# Designing a minibinder against a DUF3467 domain-containing protein

The target is a DUF3467 domain-containing protein from Fibrobacter. Its binding site combines an N-terminal loop with a helix whose nonpolar face is flanked by positive charges.

Target sequence: MAENKQPTVEWNDKDMRTTYVNATNVVAGREEVMMILGVNQAWQMNQEKVDVAISDRIVMNPYTAKRLAIMLSATVRAYENKYGKIDLGLTAPAASPAPTAPAADQKPAK

Starting 93-residue binder: SPPPPREDALDFERDVLEIYIEDNPDVDAEIFQQLVIGGPLFAKHGLASKEDYILFLEDLKEEGKKLAEKYGNPKIEEIVSAQADVALDKALN

Co-folded model of the target and the binder:
Amino acid sequence: MAENKQPTVEWNDKDMRTTYVNATNVVAGREEVMMILGVNQAWQMNQEKVDVAISDRIVMNPYTAKRLAIMLSATVRAYENKYGKIDLGLTAPAASPAPTAPAADQKPAK
Amino acid sequence: SPPPPREDALDFERDVLEIYIEDNPDVDAEIFQQLVIGGPLFAKHGLASKEDYILFLEDLKEEGKKLAEKYGNPKIEEIVSAQADVALDKALN
């Protein structure tokens, strides 16, 4: 008999908050992954300095973080299939890795 | 004009599940279950009525059956149906 005895899961949303974020940061230590979430409240024109109001710091173990990453990746790809590729604005100069030498290793000297 | 919200939500959820299945043919039960829960969670808060949400859940079960047939993996239908049924029971009670 197929082992599909994963307990069914009920997500209780009684106390759920809805928070908009447009600024994110992710850092990891040995035992934790932290997501820092916030809103740039002052997308004032031509901001030289961006002020991000942090709304949440979410701490999770690395296994949870890995599952989230897989789920986010599938979700973003579904979005792109439906609405077109998301252009992250990487129109900057050829500072991307493309200018490096074609060798597998970067030239270590000079 | 955009598709109706329920149909749009269902299509999006199906696409997410399908992309995962294609990348992970051995379908990890824990990850897939969480992906299956995600659609209902957003539909519950994004659809205008409880009736639309119940219909979404019923359609999701049918999509799980279709995906299981397409990829020849009955585990897909088992997980989708089990989680949709949990959500349906909660919505009806």
């Amino acid at each position: 008999m197929a082992e599909n005895k994963q307990p069914t899961v009920e997500w209780n949303d009684k106390d759920m908050r809805t928070t908009y974020v447009n600024a994110t940061n992710v850092v990891a230590g040995r035992e934790e992954v932290m997501m820092i979430l916030g809103v740039n409240q002052a997308w004032q024109m031509n901001q030289e300095k961006v002020d991000v109001a942090i709304s949440d710091r979410i701490v999770m173990n690395p296994y949870t973080a890995k599952r989230l990453a897989i789920m986010l990746s599938a979700t973003v790809r579904a979005y792109e299939n439906k609405y077109g590729k998301i252009d992250l604005g990487l129109t900057a100069p050829a500072a991307s890795p493309a200018p490096t030498a074609p060798a597998a290793d970067q030239k270590p000297a000079k | 004009s955009p598709p109706p919200p329920r149909e749009d939500a269902l299509d999006f959820e199906r696409d997410v599940l399908e992309i995962y299945i294609e990348d992970n043919p051995d379908v990890d039960a824990e990850i897939f279950q969480q992906l299956v829960i995600g659609g209902p969670l957003f539909a519950k808060h994004g659809l205008a009525s409880k009736e639309d949400y119940i219909l979404f859940l019923e359609d999701l079960k049918e999509e799980g059956k279709k995906l299981a047939e397409k990829y020849g993996n009955p585990k897909i239908e088992e997980i989708v149906s089990a989680q949709a049924d949990v959500a349906l029971d909660k919505a009806l009670n």

Every structure and outcome here comes from computation rather than measurement. Residues belong to the binder unless marked as the target's.

## p.Glu13His, p.Ile19Thr, p.Ala29Pro and p.Gly72Lys

Ile19 in helix 1 rests against target Ala74, Arg77 and Ala78, while Ala29 in helix 2 grazes target Gln6. Glu13 and Gly72 make no lasting contact. What do these mutations do to predicted affinity?

Result: They raise it, making this candidate the current lead. Thr19 keeps target Ala74 and Arg77, and the Pro29 backbone hydrogen-bonds to target Gln6. Proline may steady helix 2, but no mutation's effect is isolated.

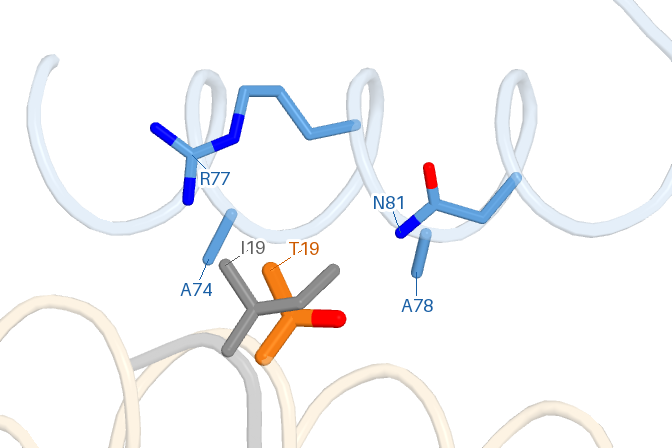
p.Ile19Thr (old side chain gray, new orange) beside target Ala74, Arg77 and Ala78 (blue). Here and below, any dashes link polar atoms that lie close in one sampled model; the description keeps to bonds found in a majority of the models.

## p.Val16Lys, p.Gln34Lys and p.Gln83Glu

Val16 touches target Thr75 and Ala78, Gln34 meets target Met71, and Gln83 in helix 4 hydrogen-bonds to the backbone of target Val9. Is this candidate predicted to bind better than the current lead?

Result: No, it is far poorer. No reliable binding arrangement emerges, perhaps because both lysines bring charge onto a largely nonpolar face.

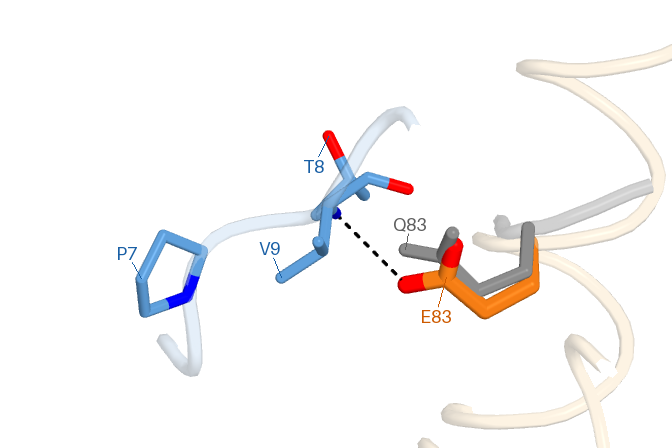
p.Gln83Glu beside target Pro7, Thr8 and Val9.

## p.Gln34Arg, p.Glu78His and p.Gln83Ile

Gln34 contacts target Met71, and Gln83 target Thr8 and Val9. Glu78 has no regular partner. How does modelled affinity compare with the current lead's?

Result: It matches closely, and the lead stays. Arg34 only brushes target Met71, while Ile83, Val86 and Ala87 settle against target Trp11. That packing may offset lost hydrogen bonds to target Gln6, Pro7 and Val9.

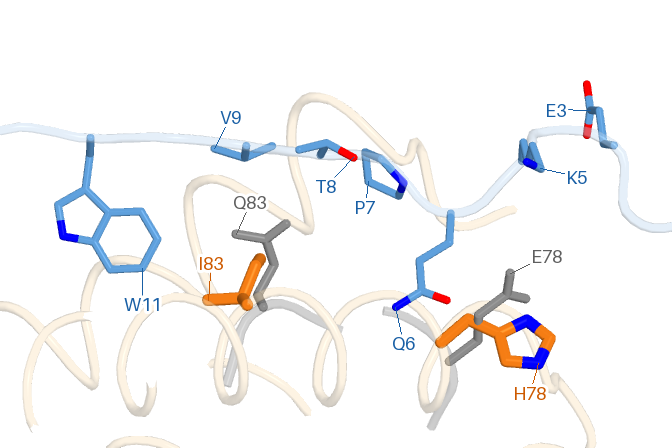
p.Gln83Ile and p.Glu78His near target Gln6, Val9 and Trp11.

## p.Phe12Glu, p.Leu35Ile, p.Ile37Glu and p.Val86Ala

Phe12 lies against target Thr75, Ala78 and Tyr79, and Ile37 against target Val9 and Trp11. Leu35 meets target Met71, and Val86 target Thr8. Is predicted binding better, worse or the same?

Result: Much worse, with no dependable placement. Burying glutamates where hydrophobic side chains sat is probably costly.

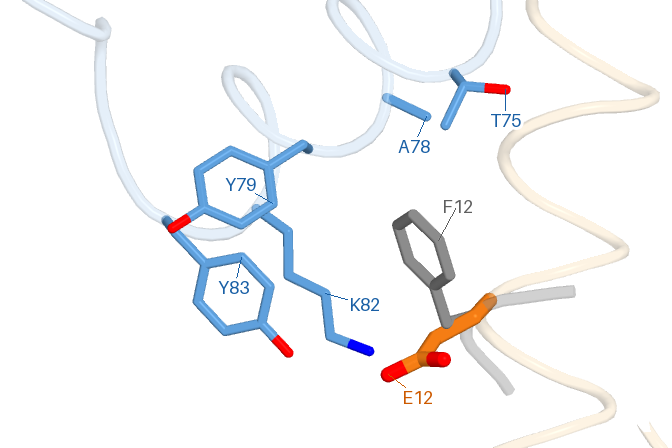
p.Phe12Glu beside target Thr75, Ala78 and Tyr79.

## p.Leu35Pro, p.Lys44Glu and p.Glu78Asp

In helix 2, Leu35 contacts target Met71 and Lys44 forms a salt bridge with target Asp13. Glu78 lacks steady contact. Is the target expected to be held more firmly?

Result: No, far less firmly, and the binder's position becomes uncertain. Proline may disrupt the helix, and Glu44 may repel target Asp13.

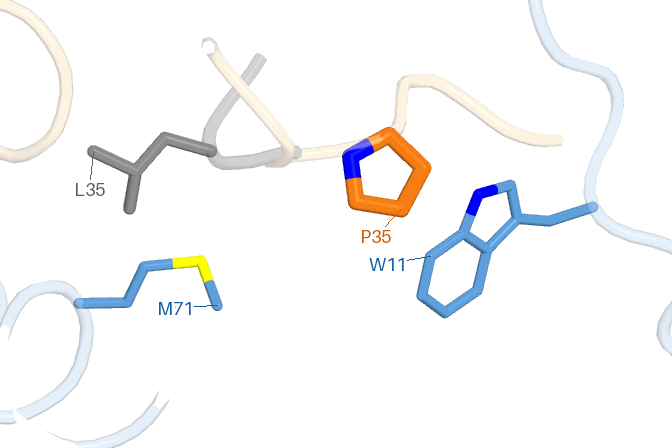
p.Leu35Pro, overlaid on the current lead's pose, near target Trp11 and Met71.

## p.Asp23Gln

Asp23 in helix 1 forms a salt bridge with target Arg77. Is this mutation positive, negative or null for predicted affinity?

Result: Null, most likely, so Asp23 stays. Gln23 merely skims target Ser73, Ala74 and Arg77, suggesting the bridge contributes little.

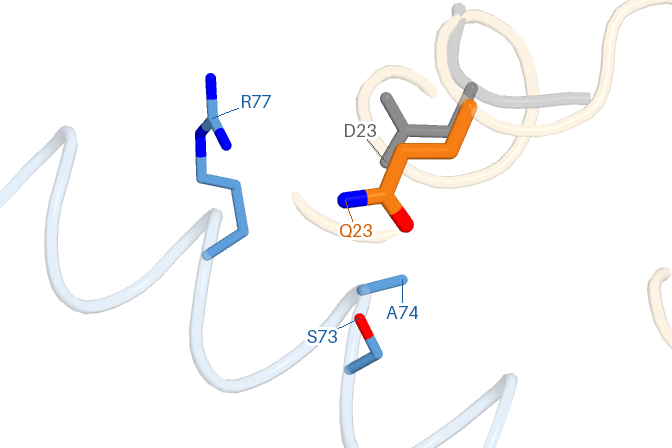
p.Asp23Gln beside target Ser73, Ala74 and Arg77.

## p.Glu30Lys, p.Leu41Val and p.His45Arg

Along helix 2, Glu30 pairs with target Arg67, Leu41 touches target Trp11, and His45 hydrogen-bonds to target Asp13 while contacting target Met16. What happens to computed affinity?

Result: It drops sharply, leaving no convincing complex. Repulsion between Lys30 and target Arg67 is one plausible cause.

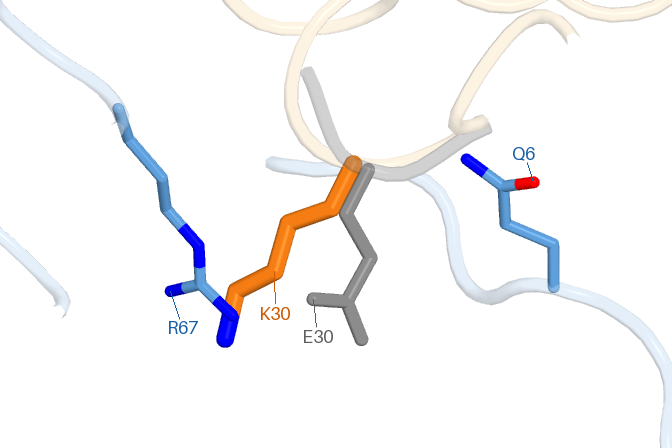
p.Glu30Lys beside target Gln6 and Arg67.

## p.Ile31Phe, p.Ile37Ala and p.Leu41Ile

Ile31 sits against target Arg67 and Ile70, Ile37 against target Val9 and Trp11, and Leu41 against that same tryptophan. Is this a better predicted binder than the current lead?

Result: No, a poorer one. Phe31 additionally reaches target Met71 and Ile41 keeps its partner, but Ala37 loses target Val9 and Glu30 loses its salt bridge. Alanine may leave a gap, or phenylalanine may crowd its neighbors.

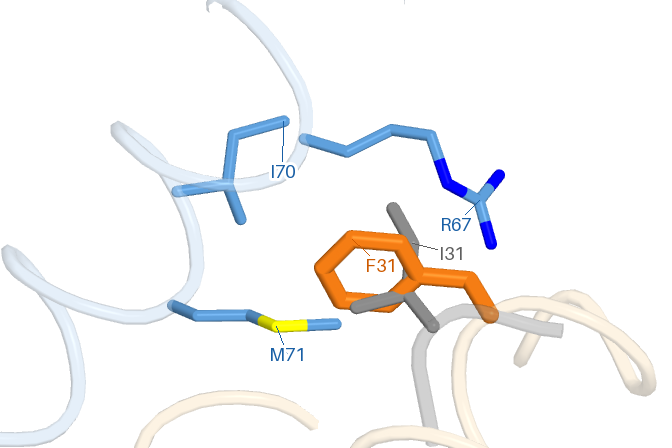
p.Ile31Phe beside target Arg67, Ile70 and Met71.

## p.Leu41Phe, p.His45Met and p.Glu78Lys

Leu41 meets target Trp11, His45 engages target Asp13 and Met16, and Glu78 has no stable partner. How does this candidate's expected affinity compare?

Result: It falls short of the current lead's. Phe41 spreads across target Trp11, Asp13 and Met16, and Lys78 grazes target Glu3 and Asn4. Met45 keeps target Met16, but target Asp13 loses both the position 45 hydrogen bond and the Lys44 salt bridge, which probably outweighs the added packing.

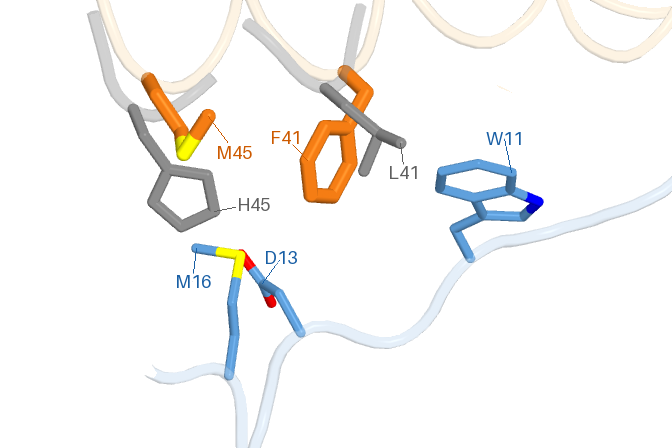
p.Leu41Phe and p.His45Met beside target Trp11, Asp13 and Met16.

## p.Leu41Ile

Leu41, against target Trp11, changes alone. Is modelled binding better, worse or the same?

Result: About the same, so the lead is unchanged. Ile41 also contacts target Trp11, which apparently accepts either isomer.

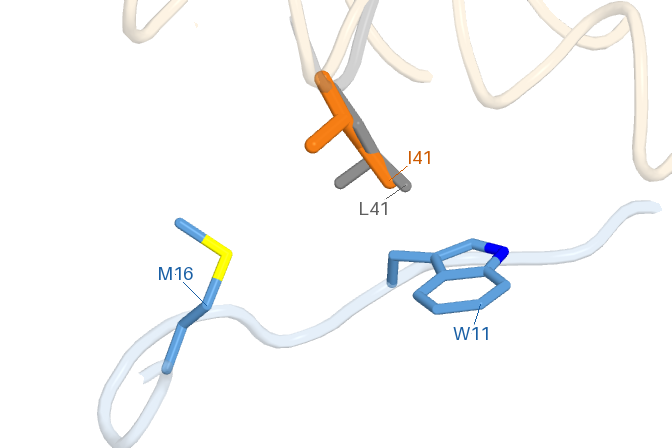
p.Leu41Ile beside target Trp11 and Met16.

## p.Pro40Ile, p.Leu41Ile and p.Leu67Met

Leu41 touches target Trp11, while Pro40 in helix 2 and Leu67 in helix 3 make no persistent contact. Is the target predicted to be bound more firmly?

Result: Yes, and this candidate becomes the current lead. The mutated positions add no steady contacts. Elsewhere, Ile79 reaches target Gln6 and Lys90 hydrogen-bonds to the backbone of target Trp11, while some other loop contacts disappear. Since p.Leu41Ile alone is neutral, the gain presumably needs at least one companion mutation; removing proline may regularize helix 2.

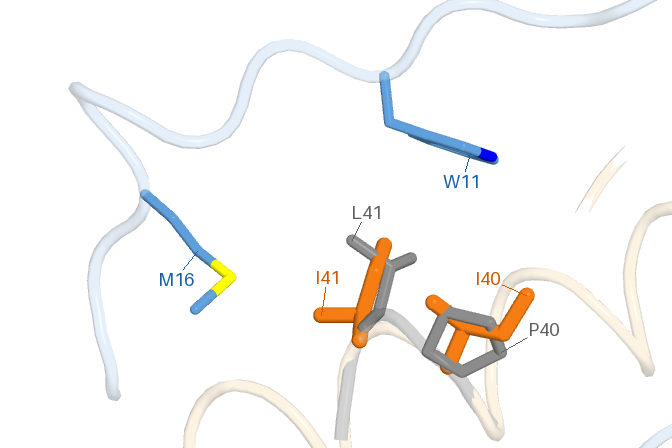
p.Leu41Ile and p.Pro40Ile near target Trp11 and Met16.

## p.Ala87Gly

Ala87 in helix 4 has no consistent target contact. Is removing its methyl group positive, negative or null for computed affinity?

Result: Positive, most likely, and the current lead adopts it. Gly87 brushes target Trp11, and Val86 now rests against target Glu10 and Trp11. Although glycine usually destabilizes helices, here it may let the target loop approach more closely.

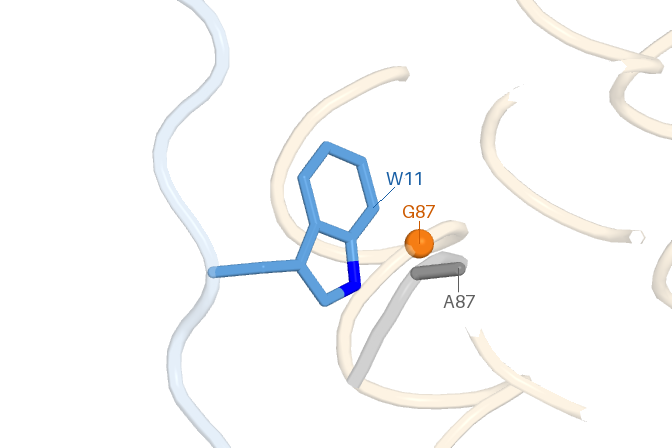
p.Ala87Gly beside target Trp11.

## p.Val16Leu, p.Glu22Ile, p.Pro29Asn and p.Tyr53Gln

Val16 contacts target Thr75 and Ala78, and Pro29 target Gln6. Tyr53 grazes target Trp11, while Glu22 lacks a steady partner. What do these mutations do to expected affinity?

Result: They lower it. Leu16 adds target Ala74, but Gln53 makes no lasting contact, and target Gln6 loses Gln33 and Ile79 while scarcely meeting Asn29. A looser hold on the loop may be responsible.

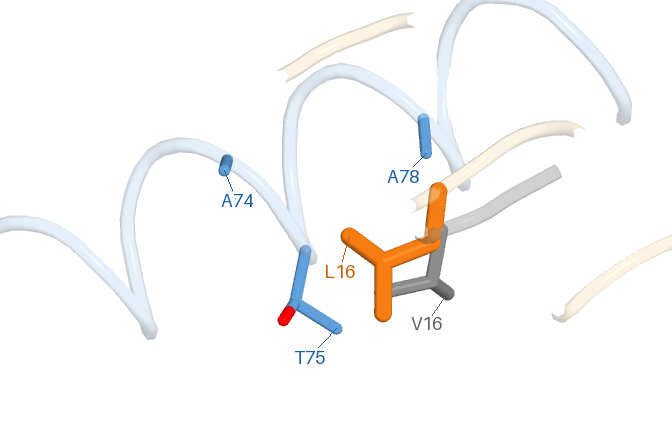
p.Val16Leu beside target Ala74, Thr75 and Ala78.

## p.Lys90Arg

Lys90 in helix 4 lies against target Trp11 and hydrogen-bonds to its backbone. Is the arginine version a better predicted binder?

Result: No, they are on par, and Lys90 stays. Arg90 keeps both interactions and adds a salt bridge to target Glu10, whose benefit may be cancelled by the cost of shedding water.

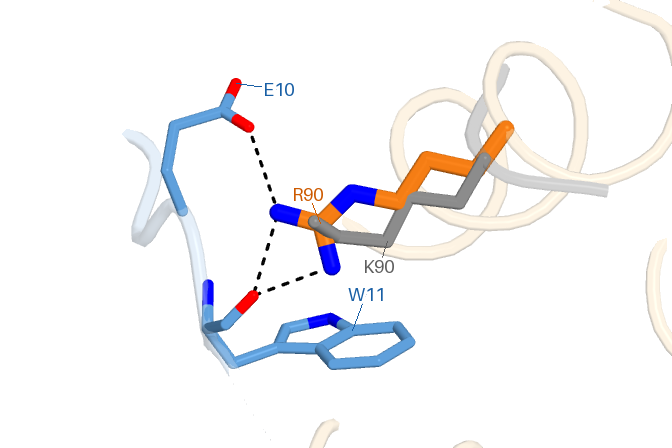
p.Lys90Arg beside target Glu10 and Trp11.

## p.Thr19Ser, p.Tyr20Gln, p.Glu30Lys and p.Leu35Ala

Thr19, Tyr20 and Leu35 touch target Ala74, Ile70 and Met71 respectively, and Glu30 pairs with target Arg67. How does predicted affinity compare with the current lead's?

Result: It falls far short. Ser19 and Gln20 both meet target Ala74, but Gln20 leaves target Ile70, Ala35 hardly reaches target Met71, and Lys30 sits near positive target Arg67. Lost hydrophobic packing and repulsion probably combine.

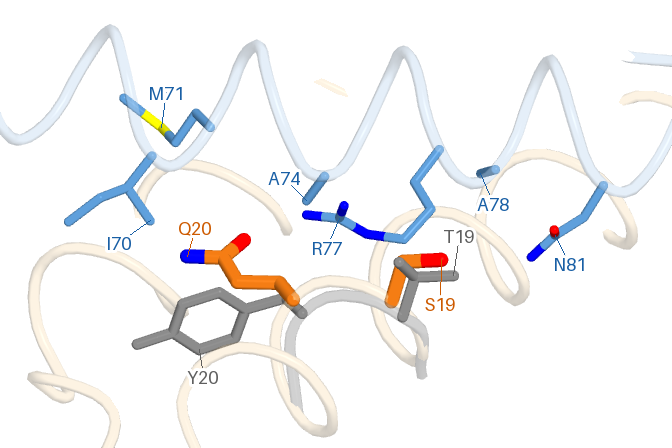
p.Thr19Ser and p.Tyr20Gln near target Ile70, Met71 and Ala74.

## p.Leu35Phe, p.Ile37Met and p.His45Gln

Leu35 contacts target Met71, Ile37 target Val9 and Trp11, and His45 target Asp13 and Met16. Is computed binding better, worse or the same?

Result: Much worse. Phe35 adds target Ala74, but Met37 only skims its partners, and Gln45 keeps the hydrogen bond to target Asp13 while losing target Met16. Ile40 and Lys44 also leave target Trp11, and Ile41 leaves target Met16. The new shapes may unseat the loop.

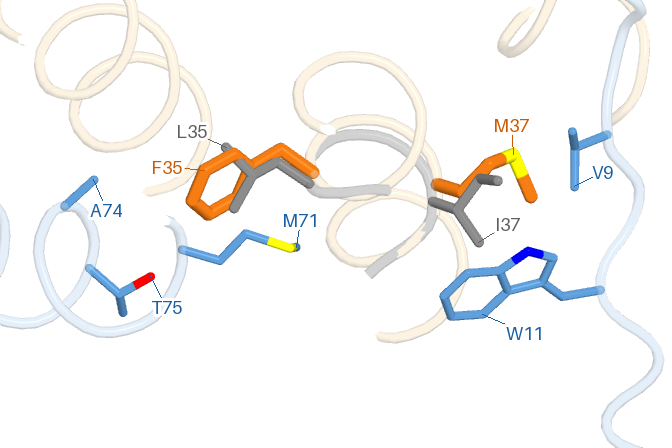
p.Leu35Phe and p.Ile37Met near target Val9, Trp11 and Met71.

## What this target wants from a binder

The best design is the p.Ala87Gly candidate, which also carries p.Glu13His, p.Ile19Thr, p.Ala29Pro, p.Pro40Ile, p.Leu41Ile, p.Leu67Met and p.Gly72Lys. Its interface is confidently modelled, and its predicted binding is far better than the starting design's.

Final sequence: SPPPPREDALDFHRDVLETYIEDNPDVDPEIFQQLVIGGIIFAKHGLASKEDYILFLEDLKEEGKKMAEKYKNPKIEEIVSAQADVGLDKALN

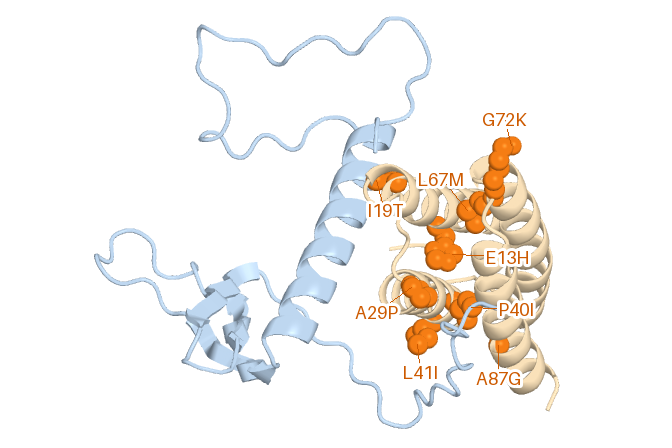
The final complex, with target pale blue, binder pale orange and mutated side chains as orange spheres.

Against the target helix, the predictions favor aromatic Phe12 and Tyr20, aliphatic Val16, Ile31 and Leu35, and acidic Glu30 opposite target Arg67. Along the target loop, they favor branched hydrophobic residues at 37, 40 and 41 around target Trp11, with glycine at 87 apparently making room. They also favor Lys44 and His45 as polar partners for target Asp13, and Gln33, Gln83 and Lys90 hydrogen-bonding to the loop's backbone.

The predictions disfavor charges replacing hydrophobic contacts, charge reversal at 30 or 44, proline at 35, and extra bulk at the expense of loop contacts, although these lessons are inferred from grouped mutations. Salt bridges to target Arg77 and Glu10 appear optional.